User: The target is holo-[acyl-carrier-protein] synthase from a Marinimicrobia bacterium.

Target sequence: MISVGTDIVKVSRIKKLLNNERFIHRVYSKKEIDYCLSRPYPELSFSGKFAGKEAVKKALYSSGRIKYIPTFKSIQILNKKDFSPFVEIDITGFYQNIVFYISVSHEKNYAIAFVHADIN

Starting antibody Fv, numbered sequentially along each chain: VH: EVQLVQSGAEVKKPGSSVKVSCKASGGSFSKYAISWVRQAPGQGLEWMGGYFPQYDTANYAQKFQGRVTITADESTSTAYMELSSLRSEDTAVYYCARGGDDNSDDNTSRAGIFAYWGQGTLVTVSS VL: DIQMTQSPSSLSASVGDRVTITCRASQSVISYLNWYQQKPGKAPKLLIYDASKLQSGVPSRFSGSGSGTDFTLTISSLQPEDFATYYCQQLFSFPHTFGQGTKLEIK

Co-folded model of the target and the binder:
Amino acid sequence: MISVGTDIVKVSRIKKLLNNERFIHRVYSKKEIDYCLSRPYPELSFSGKFAGKEAVKKALYSSGRIKYIPTFKSIQILNKKDFSPFVEIDITGFYQNIVFYISVSHEKNYAIAFVHADIN
Amino acid sequence: EVQLVQSGAEVKKPGSSVKVSCKASGGSFSKYAISWVRQAPGQGLEWMGGYFPQYDTANYAQKFQGRVTITADESTSTAYMELSSLRSEDTAVYYCARGGDDNSDDNTSRAGIFAYWGQGTLVTVSS
Amino acid sequence: DIQMTQSPSSLSASVGDRVTITCRASQSVISYLNWYQQKPGKAPKLLIYDASKLQSGVPSRFSGSGSGTDFTLTISSLQPEDFATYYCQQLFSFPHTFGQGTKLEIK
Repeated sequence: MISVGTDIVKVSRIKKLLNNERFIHRVYSKKEIDYCLSRPYPELSFSGKFAGKEAVKKALYSSGRIKYIPTFKSIQILNKKDFSPFVEIDITGFYQNIVFYISVSHEKNYAIAFVHADIN
Repeated sequence: EVQLVQSGAEVKKPGSSVKVSCKASGGSFSKYAISWVRQAPGQGLEWMGGYFPQYDTANYAQKFQGRVTITADESTSTAYMELSSLRSEDTAVYYCARGGDDNSDDNTSRAGIFAYWGQGTLVTVSS
Repeated sequence: DIQMTQSPSSLSASVGDRVTITCRASQSVISYLNWYQQKPGKAPKLLIYDASKLQSGVPSRFSGSGSGTDFTLTISSLQPEDFATYYCQQLFSFPHTFGQGTKLEIK
């Protein structure tokens, strides 16, 4: 079974929220924060990961197989050495048989993510 | 074993420009951000900006925006910092700095963690 | 810009003393804070990164603690080679600002 999700976010919205430490800890893992802060424009990377997490939630929701929506922090949008993104969900059980494919793009004002979930 | 070797001391007149070089040896150049930090005599450290080779872009402190340009030449493993419209208060030692190696267990390769430093270049601005 | 305020600006201590130096950020930097040592005429040397992680080759008598806005560098038993100026630096947002420095002198 294949399910998809996409999301677009304003970078300025995320940039304002980054002034709030509680928001950062609620949404992002240490690995994600370290990666974003290492980039020339951290707010673009934070926004891309936020859009990625939303896109994963949408793909899971639209599949009809999830009883509850996972938290932002439990959905990690991590990076390989070539900077390409991948999804890692830190929840056992319902997500063991799901393979996620993700693409993230950003422009000065917006970030967008697309997620393809292959379930089963 | 990375070494950052900077160009020699310079004496400049107000209104002129200076270009300081920073040559990396003993390691990979192209994937590590190079940052520039200065220190006026008897003063603390001041972050000026950083260059990110994989993005071919720089981030500059607002104080220096419009006066500083940080570039790199991959073929010679050399970074450059050029500061224009020099004033007497630009008299300082200028350092280049870099994060640690990616293959280190220390995880110090991120921009802003300065594991390696150049020896410093004294730039004196006087009339 | 995030302002980094160190205290004290200078202190005198004897070999064997326990020394603490503090650093306060004008807003939270989470744990994205480094400590450097600088001796006269030399480039700074990284001691502590990410608030509490000891850089390779740095003696275990150096330790860092804190998160958010308040950070501390501790030297558990001061050695003769530890007399230097110490700087904190945040790396949470650009520009990656430094504190004003703390000069540690022999008593």

Model: All structures and outcomes here are computed predictions, untested by experiment.

User: Do light Tyr32Pro and Phe92Gly cost us any binding?

Model: Yes, predicted binding falls sharply, so the starting design remains the incumbent. Light Tyr32 packs against target Ile33 and Leu37 and hydrogen-bonds to Asp34, while light Phe92 covers target Ile24 and Leu37. The variant has no reliable pose, plausibly because losing both rings uncovers this hydrophobic patch.

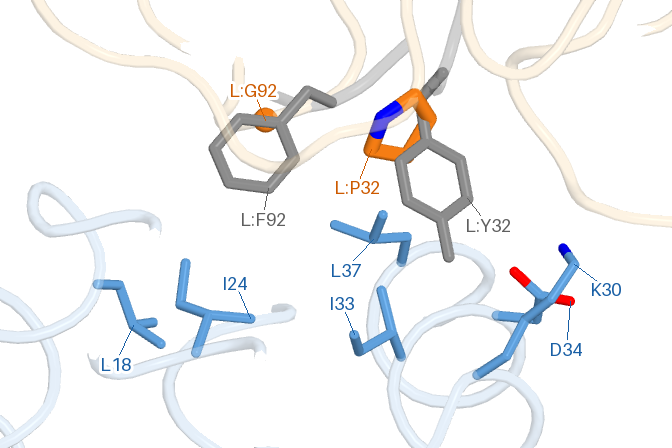
Light Tyr32Pro and Phe92Gly near target Ile24, Ile33, Asp34 and Leu37, with old side chains gray, new ones orange and target residues blue. These views use one predicted model apiece and draw its polar contacts as dashes; a bond that most other predictions lack is treated as absent in the text.

User: How is binding affected by heavy Arg110Lys with light Ser28Tyr and Tyr32Ile?

Model: Very negatively, in the prediction. In the incumbent, heavy Arg110 forms a salt bridge with target Asp34, and light Ser28 hydrogen-bonds to target Glu21. Lysine keeps the charge, but isoleucine lacks the hydroxyl of light Tyr32. The variant cannot be placed with confidence, and the blame cannot be divided.

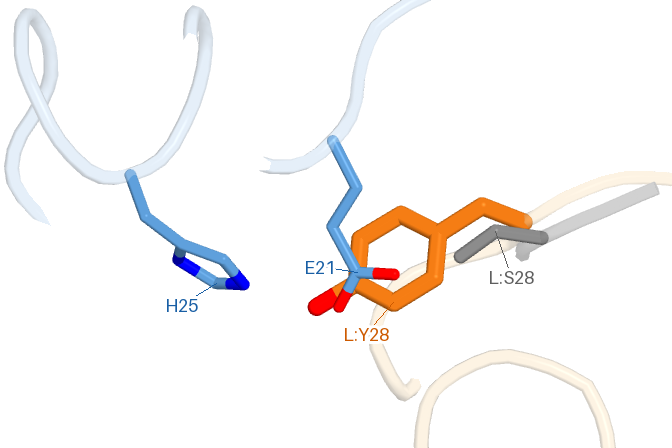
Light Ser28Tyr, overlaid on the earlier pose, beside target Glu21 and His25.

User: Should light Ser28Asn with Tyr32Val be considered a downgrade from the incumbent?

Model: Yes, a large predicted downgrade, with no dependable pose. Asparagine could in principle still hydrogen-bond to target Glu21. Suspicion therefore falls on valine, which is short and cannot offer target Asp34 a side-chain hydrogen bond, though neither substitution is tested alone.

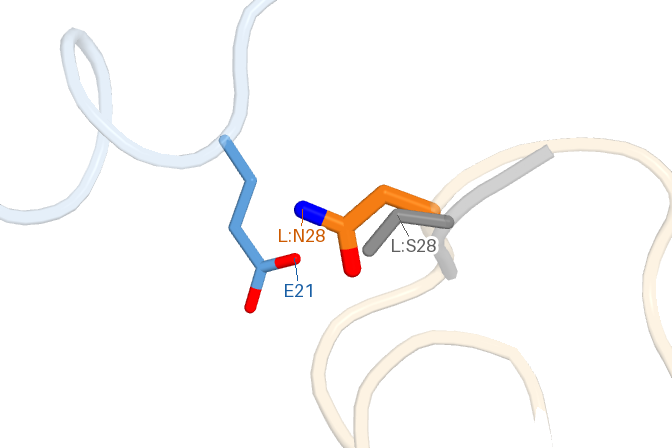
Light Ser28Asn, overlaid on the earlier pose, beside target Glu21.

User: Do we give up any binding with heavy Arg110Ile and light Asp50Lys?

Model: Yes, much of the predicted binding is lost, and the pose becomes uncertain. Heavy Arg110 pairs with target Asp34, and light Asp50 with target Lys30. Isoleucine removes one charge and lysine reverses the other, which probably sacrifices both salt bridges and may repel Lys30.

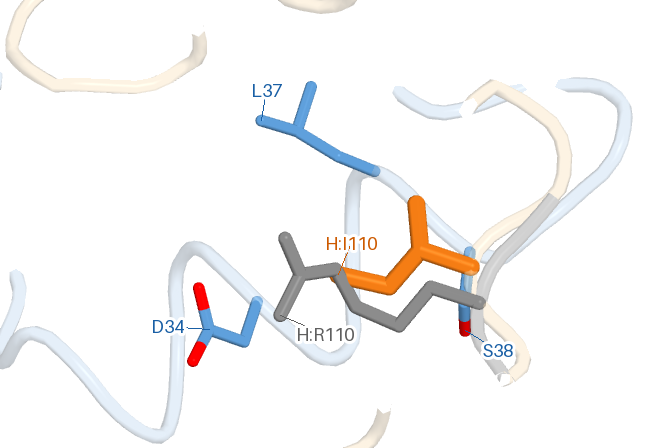
Heavy Arg110Ile near target Asp34, Leu37 and Ser38.

User: What do heavy Thr57Ala, Gly100Tyr and Asp106Ile do to binding?

Model: They improve predicted binding, and this variant becomes the incumbent. In heavy CDR3, Asp106 has no steady contact, whereas Ile106 packs against target Tyr35, Asn79 and Phe83. Nearby, heavy Asp105 gains a salt bridge to target Lys31, and heavy Asn107 settles against target Lys31 and Leu78.

Heavy Ala57 stays on target Pro40 but gives up the threonine's hydrogen bond to Tyr41. Position 100 makes no consistent contact either way. Putting a hydrophobic side chain beside aromatic ones is the likeliest explanation, although it is not isolated.

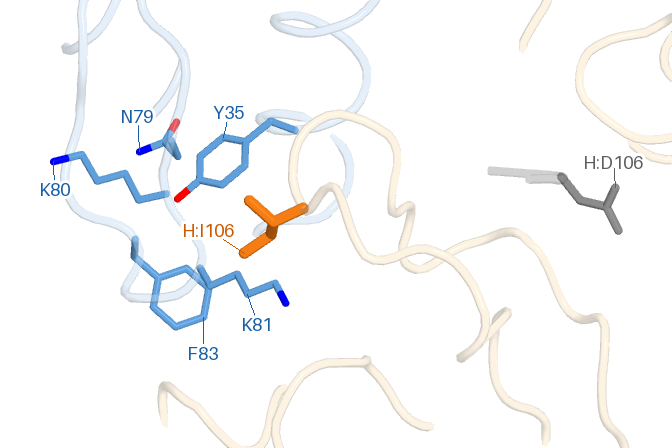
Heavy Asp106Ile near target Tyr35, Asn79 and Phe83, with the old binder overlaid on the new pose.

User: Is heavy Asp105Ser with light Ile30Tyr a step down?

Model: Yes, a steep one by prediction, leaving no trustworthy pose. Serine cannot supply the salt bridge from heavy Asp105 to target Lys31. Light Ile30 rests against target Glu21 and Ile24, where a tyrosine may be too bulky.

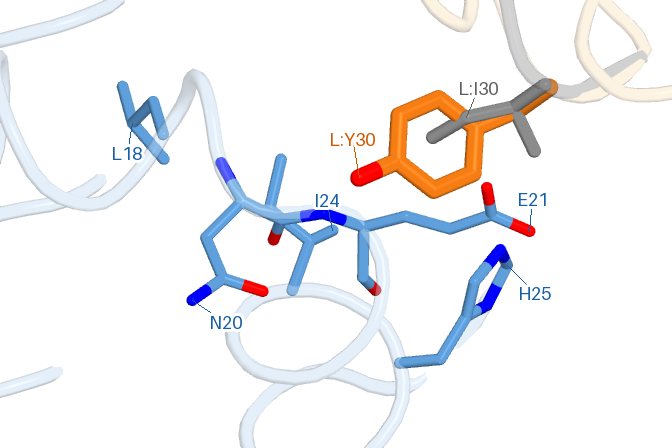
Light Ile30Tyr near target Glu21, Ile24 and His25.

User: Is there a binding cost to heavy Phe52Leu and Arg110Asn with light Phe92Val?

Model: Yes, the expected loss is large. Heavy Phe52 lies against target Arg39 and Pro40, heavy Arg110 against target Asp34, and light Phe92 against target Ile24 and Leu37. All three replacements are smaller, so thinner packing may be why no convincing pose emerges.

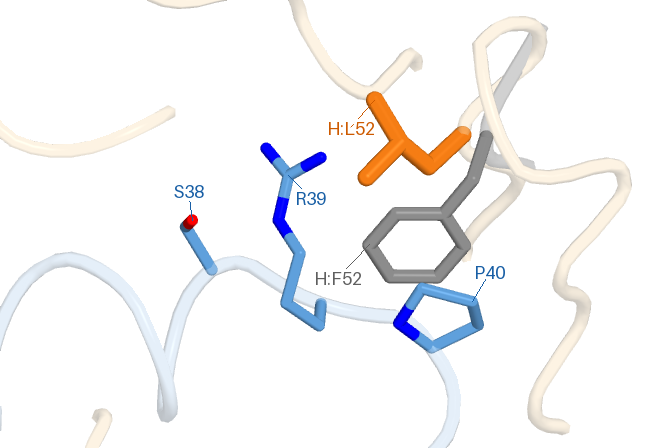
Heavy Phe52Leu, overlaid on the earlier pose, near target Ser38, Arg39 and Pro40.

User: How does binding respond to heavy Tyr55Phe and Asp56Gly?

Model: Positively, as modelled, and both carry forward into the new incumbent. In heavy CDR2, Tyr55 by now packs only on target Pro40, while Phe55 also reaches Arg39 and Phe83. Position 56 has no steady contact before or after, though glycine might let the loop adjust. Light Ser28 gains packing on target Glu21, and light Asp50 loses its salt bridge to target Lys30. The broader packing may outweigh that loss.

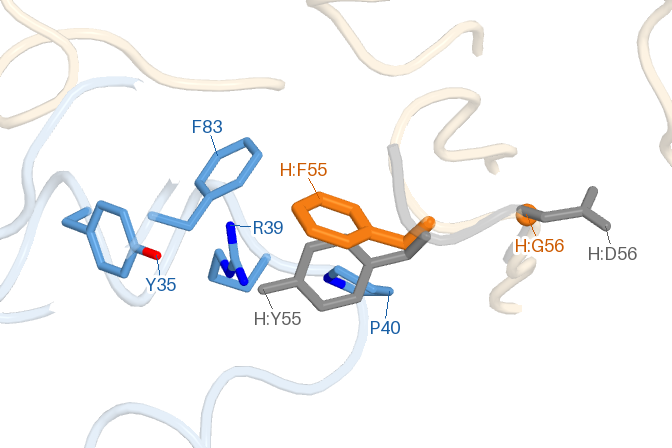
Heavy Tyr55Phe and Asp56Gly near target Arg39, Pro40 and Phe83.

User: Would heavy Asp105Ser with light Ile30Val and Leu91Tyr count as a downgrade?

Model: Yes, a severe predicted downgrade, with the pose unresolved. Serine again removes the charge facing target Lys31, a plausible cause shared with the earlier Asp105Ser round. But valine also trims the side chain on target Glu21 and Ile24, and tyrosine adds bulk where light Leu91 only grazes target Leu37.

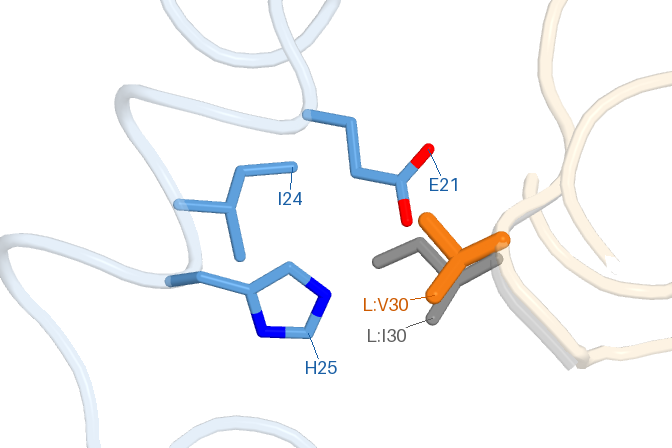
Light Ile30Val, overlaid on the earlier pose, near target Glu21, Ile24 and His25.

User: Do heavy Phe52Leu and Asn59Lys cost us anything?

Model: Yes, predicted binding drops a long way. Heavy Leu52 keeps target Pro40 but loses the phenylalanine's contact with Arg39. Heavy Lys59 preserves the asparagine's hydrogen bond to the Pro40 backbone and adds packing there. Light Phe94 loses target Pro42, while heavy Ile106 gains target Lys80 and light Asp50 recovers its salt bridge. Poorer coverage of the target's proline-rich loop may matter, but these mixed changes hardly explain so large a drop.

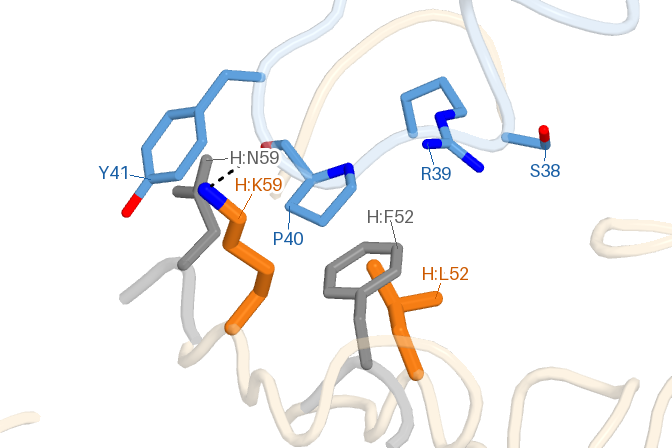
Heavy Phe52Leu and Asn59Lys near target Arg39, Pro40 and Tyr41.

User: How is binding affected by heavy Phe52Leu, Asn59Phe and Asp105Gly?

Model: Very negatively, by prediction, and no pose is credible. Leucine again replaces the ring on target Arg39 and Pro40, phenylalanine cannot donate a side-chain hydrogen bond to the Pro40 backbone, and glycine offers target Lys31 no charge. Any of these could contribute.

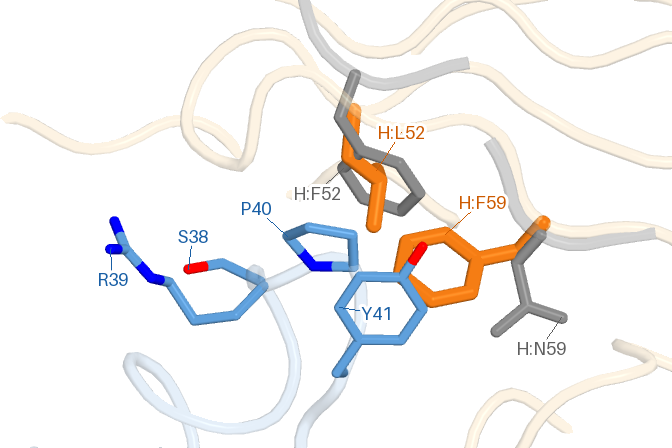
Heavy Phe52Leu and Asn59Phe, overlaid on the earlier pose, near target Arg39, Pro40 and Tyr41.

User: Should we regard heavy Phe55Glu with Ile113Leu as a downgrade?

Model: No, it is a predicted upgrade and becomes the incumbent. Heavy Glu55 gives up the ring's contact with target Phe83, but keeps Pro40 and forms a salt bridge with Arg39. Heavy position 113 has no steady contact with either side chain.

Elsewhere, heavy Ser109 gains a backbone hydrogen bond to target Asp34, and target Lys30 gains a hydrogen bond from light Tyr32 and a salt bridge with light Asp50. Packing is lost between heavy Thr108 and target Lys31, and between light Ser28 and target Glu21. Pairing with the arginine's charge probably helps more than resting a ring against it, though the two substitutions are not separated.

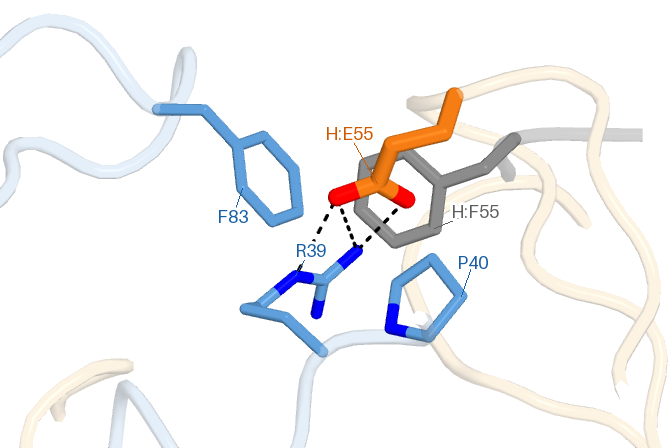
Heavy Phe55Glu near target Arg39, Pro40 and Phe83.

User: Is any binding lost with heavy Phe52Met and light Tyr32Val?

Model: Yes, a great deal, in the prediction, and the pose is doubtful. Light Tyr32 now hydrogen-bonds to target Lys30 and Asp34 while packing on Ile33, Asp34 and Leu37, a double role valine cannot fill. Methionine is hydrophobic but lacks the flat face that heavy Phe52 presents to target Arg39 and Pro40.

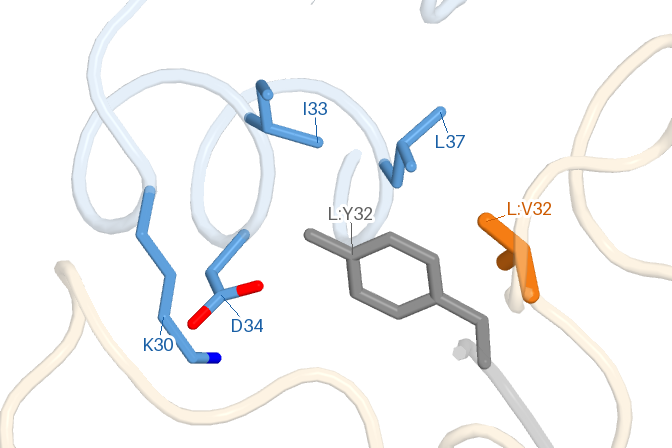
Light Tyr32Val near target Lys30, Ile33, Asp34 and Leu37.

User: What happens to binding with heavy Asn107Gln and Thr108Arg plus light Ser28Asp?

Model: It is predicted to weaken greatly. Heavy Gln107 still touches target Lys31 but loses the asparagine's packing on Leu78 and hydrogen bond to the Asn79 backbone. Heavy Thr108 only brushes target Asp34, and Arg108 finds no steady partner. Light Asp28 trades a hydrogen bond to target Glu21 for a nearby like charge.

Heavy Arg110 gains packing on target Leu37 and Ser38, but heavy Asp105 loses its salt bridge, Ile106 loses target Tyr35, and Ser109 loses its backbone hydrogen bond. Both an unsettled heavy CDR3 and charge repulsion may contribute.

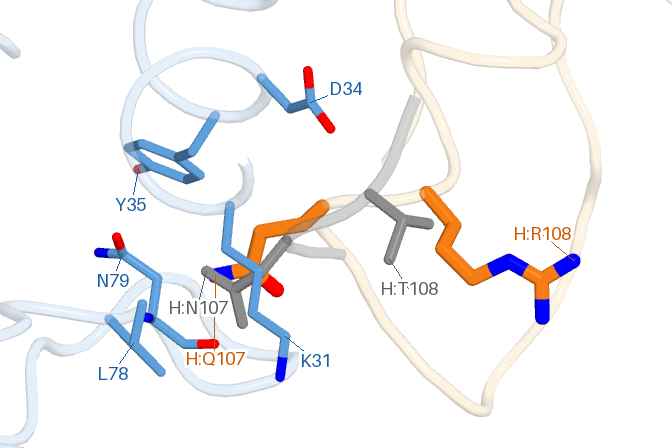
Heavy Asn107Gln and Thr108Arg near target Lys31, Asp34, Leu78 and Asn79.

User: Which design is best overall, and what does this target want?

Model: The best carries heavy Phe55Glu and Ile113Leu on top of Asp56Gly, Thr57Ala, Gly100Tyr and Asp106Ile, with the light chain unchanged. Its predicted binding is far better than the starting design's, and its modelled interface is confident.

Final sequence: VH: EVQLVQSGAEVKKPGSSVKVSCKASGGSFSKYAISWVRQAPGQGLEWMGGYFPQEGAANYAQKFQGRVTITADESTSTAYMELSSLRSEDTAVYYCARGYDDNSDINTSRAGLFAYWGQGTLVTVSS VL: DIQMTQSPSSLSASVGDRVTITCRASQSVISYLNWYQQKPGKAPKLLIYDASKLQSGVPSRFSGSGSGTDFTLTISSLQPEDFATYYCQQLFSFPHTFGQGTKLEIK

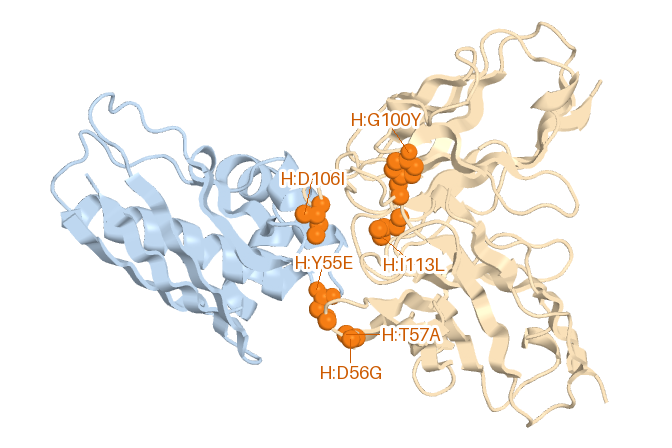
The final complex, with the target pale blue, the binder pale orange and side chains that differ from the start as orange spheres.

The predictions favor aromatic rings at light 32 and 92 over target Ile24, Ile33 and Leu37, with tyrosine at 32 also hydrogen-bonding to target Lys30 and Asp34. They favor another ring at heavy 52 against target Arg39 and Pro40, and a hydrophobic side chain at heavy 106 against target Tyr35 and Phe83.

Around that packing, they favor acids at heavy 55, heavy 105 and light 50, facing target Arg39, Lys31 and Lys30 respectively. Asparagines at heavy 59 and 107 suit the backbone of target Pro40 and Asn79, and light Ser28 and Ile30 suit target Glu21.

They disfavor replacing the rings at light 32, light 92 or heavy 52 with nonaromatic residues, neutralizing heavy Asp105, or placing like charges beside target Glu21 or Lys30. Every variant replacing heavy Arg110 also fares poorly. Because substitutions always come in groups, each single-position preference remains an inference.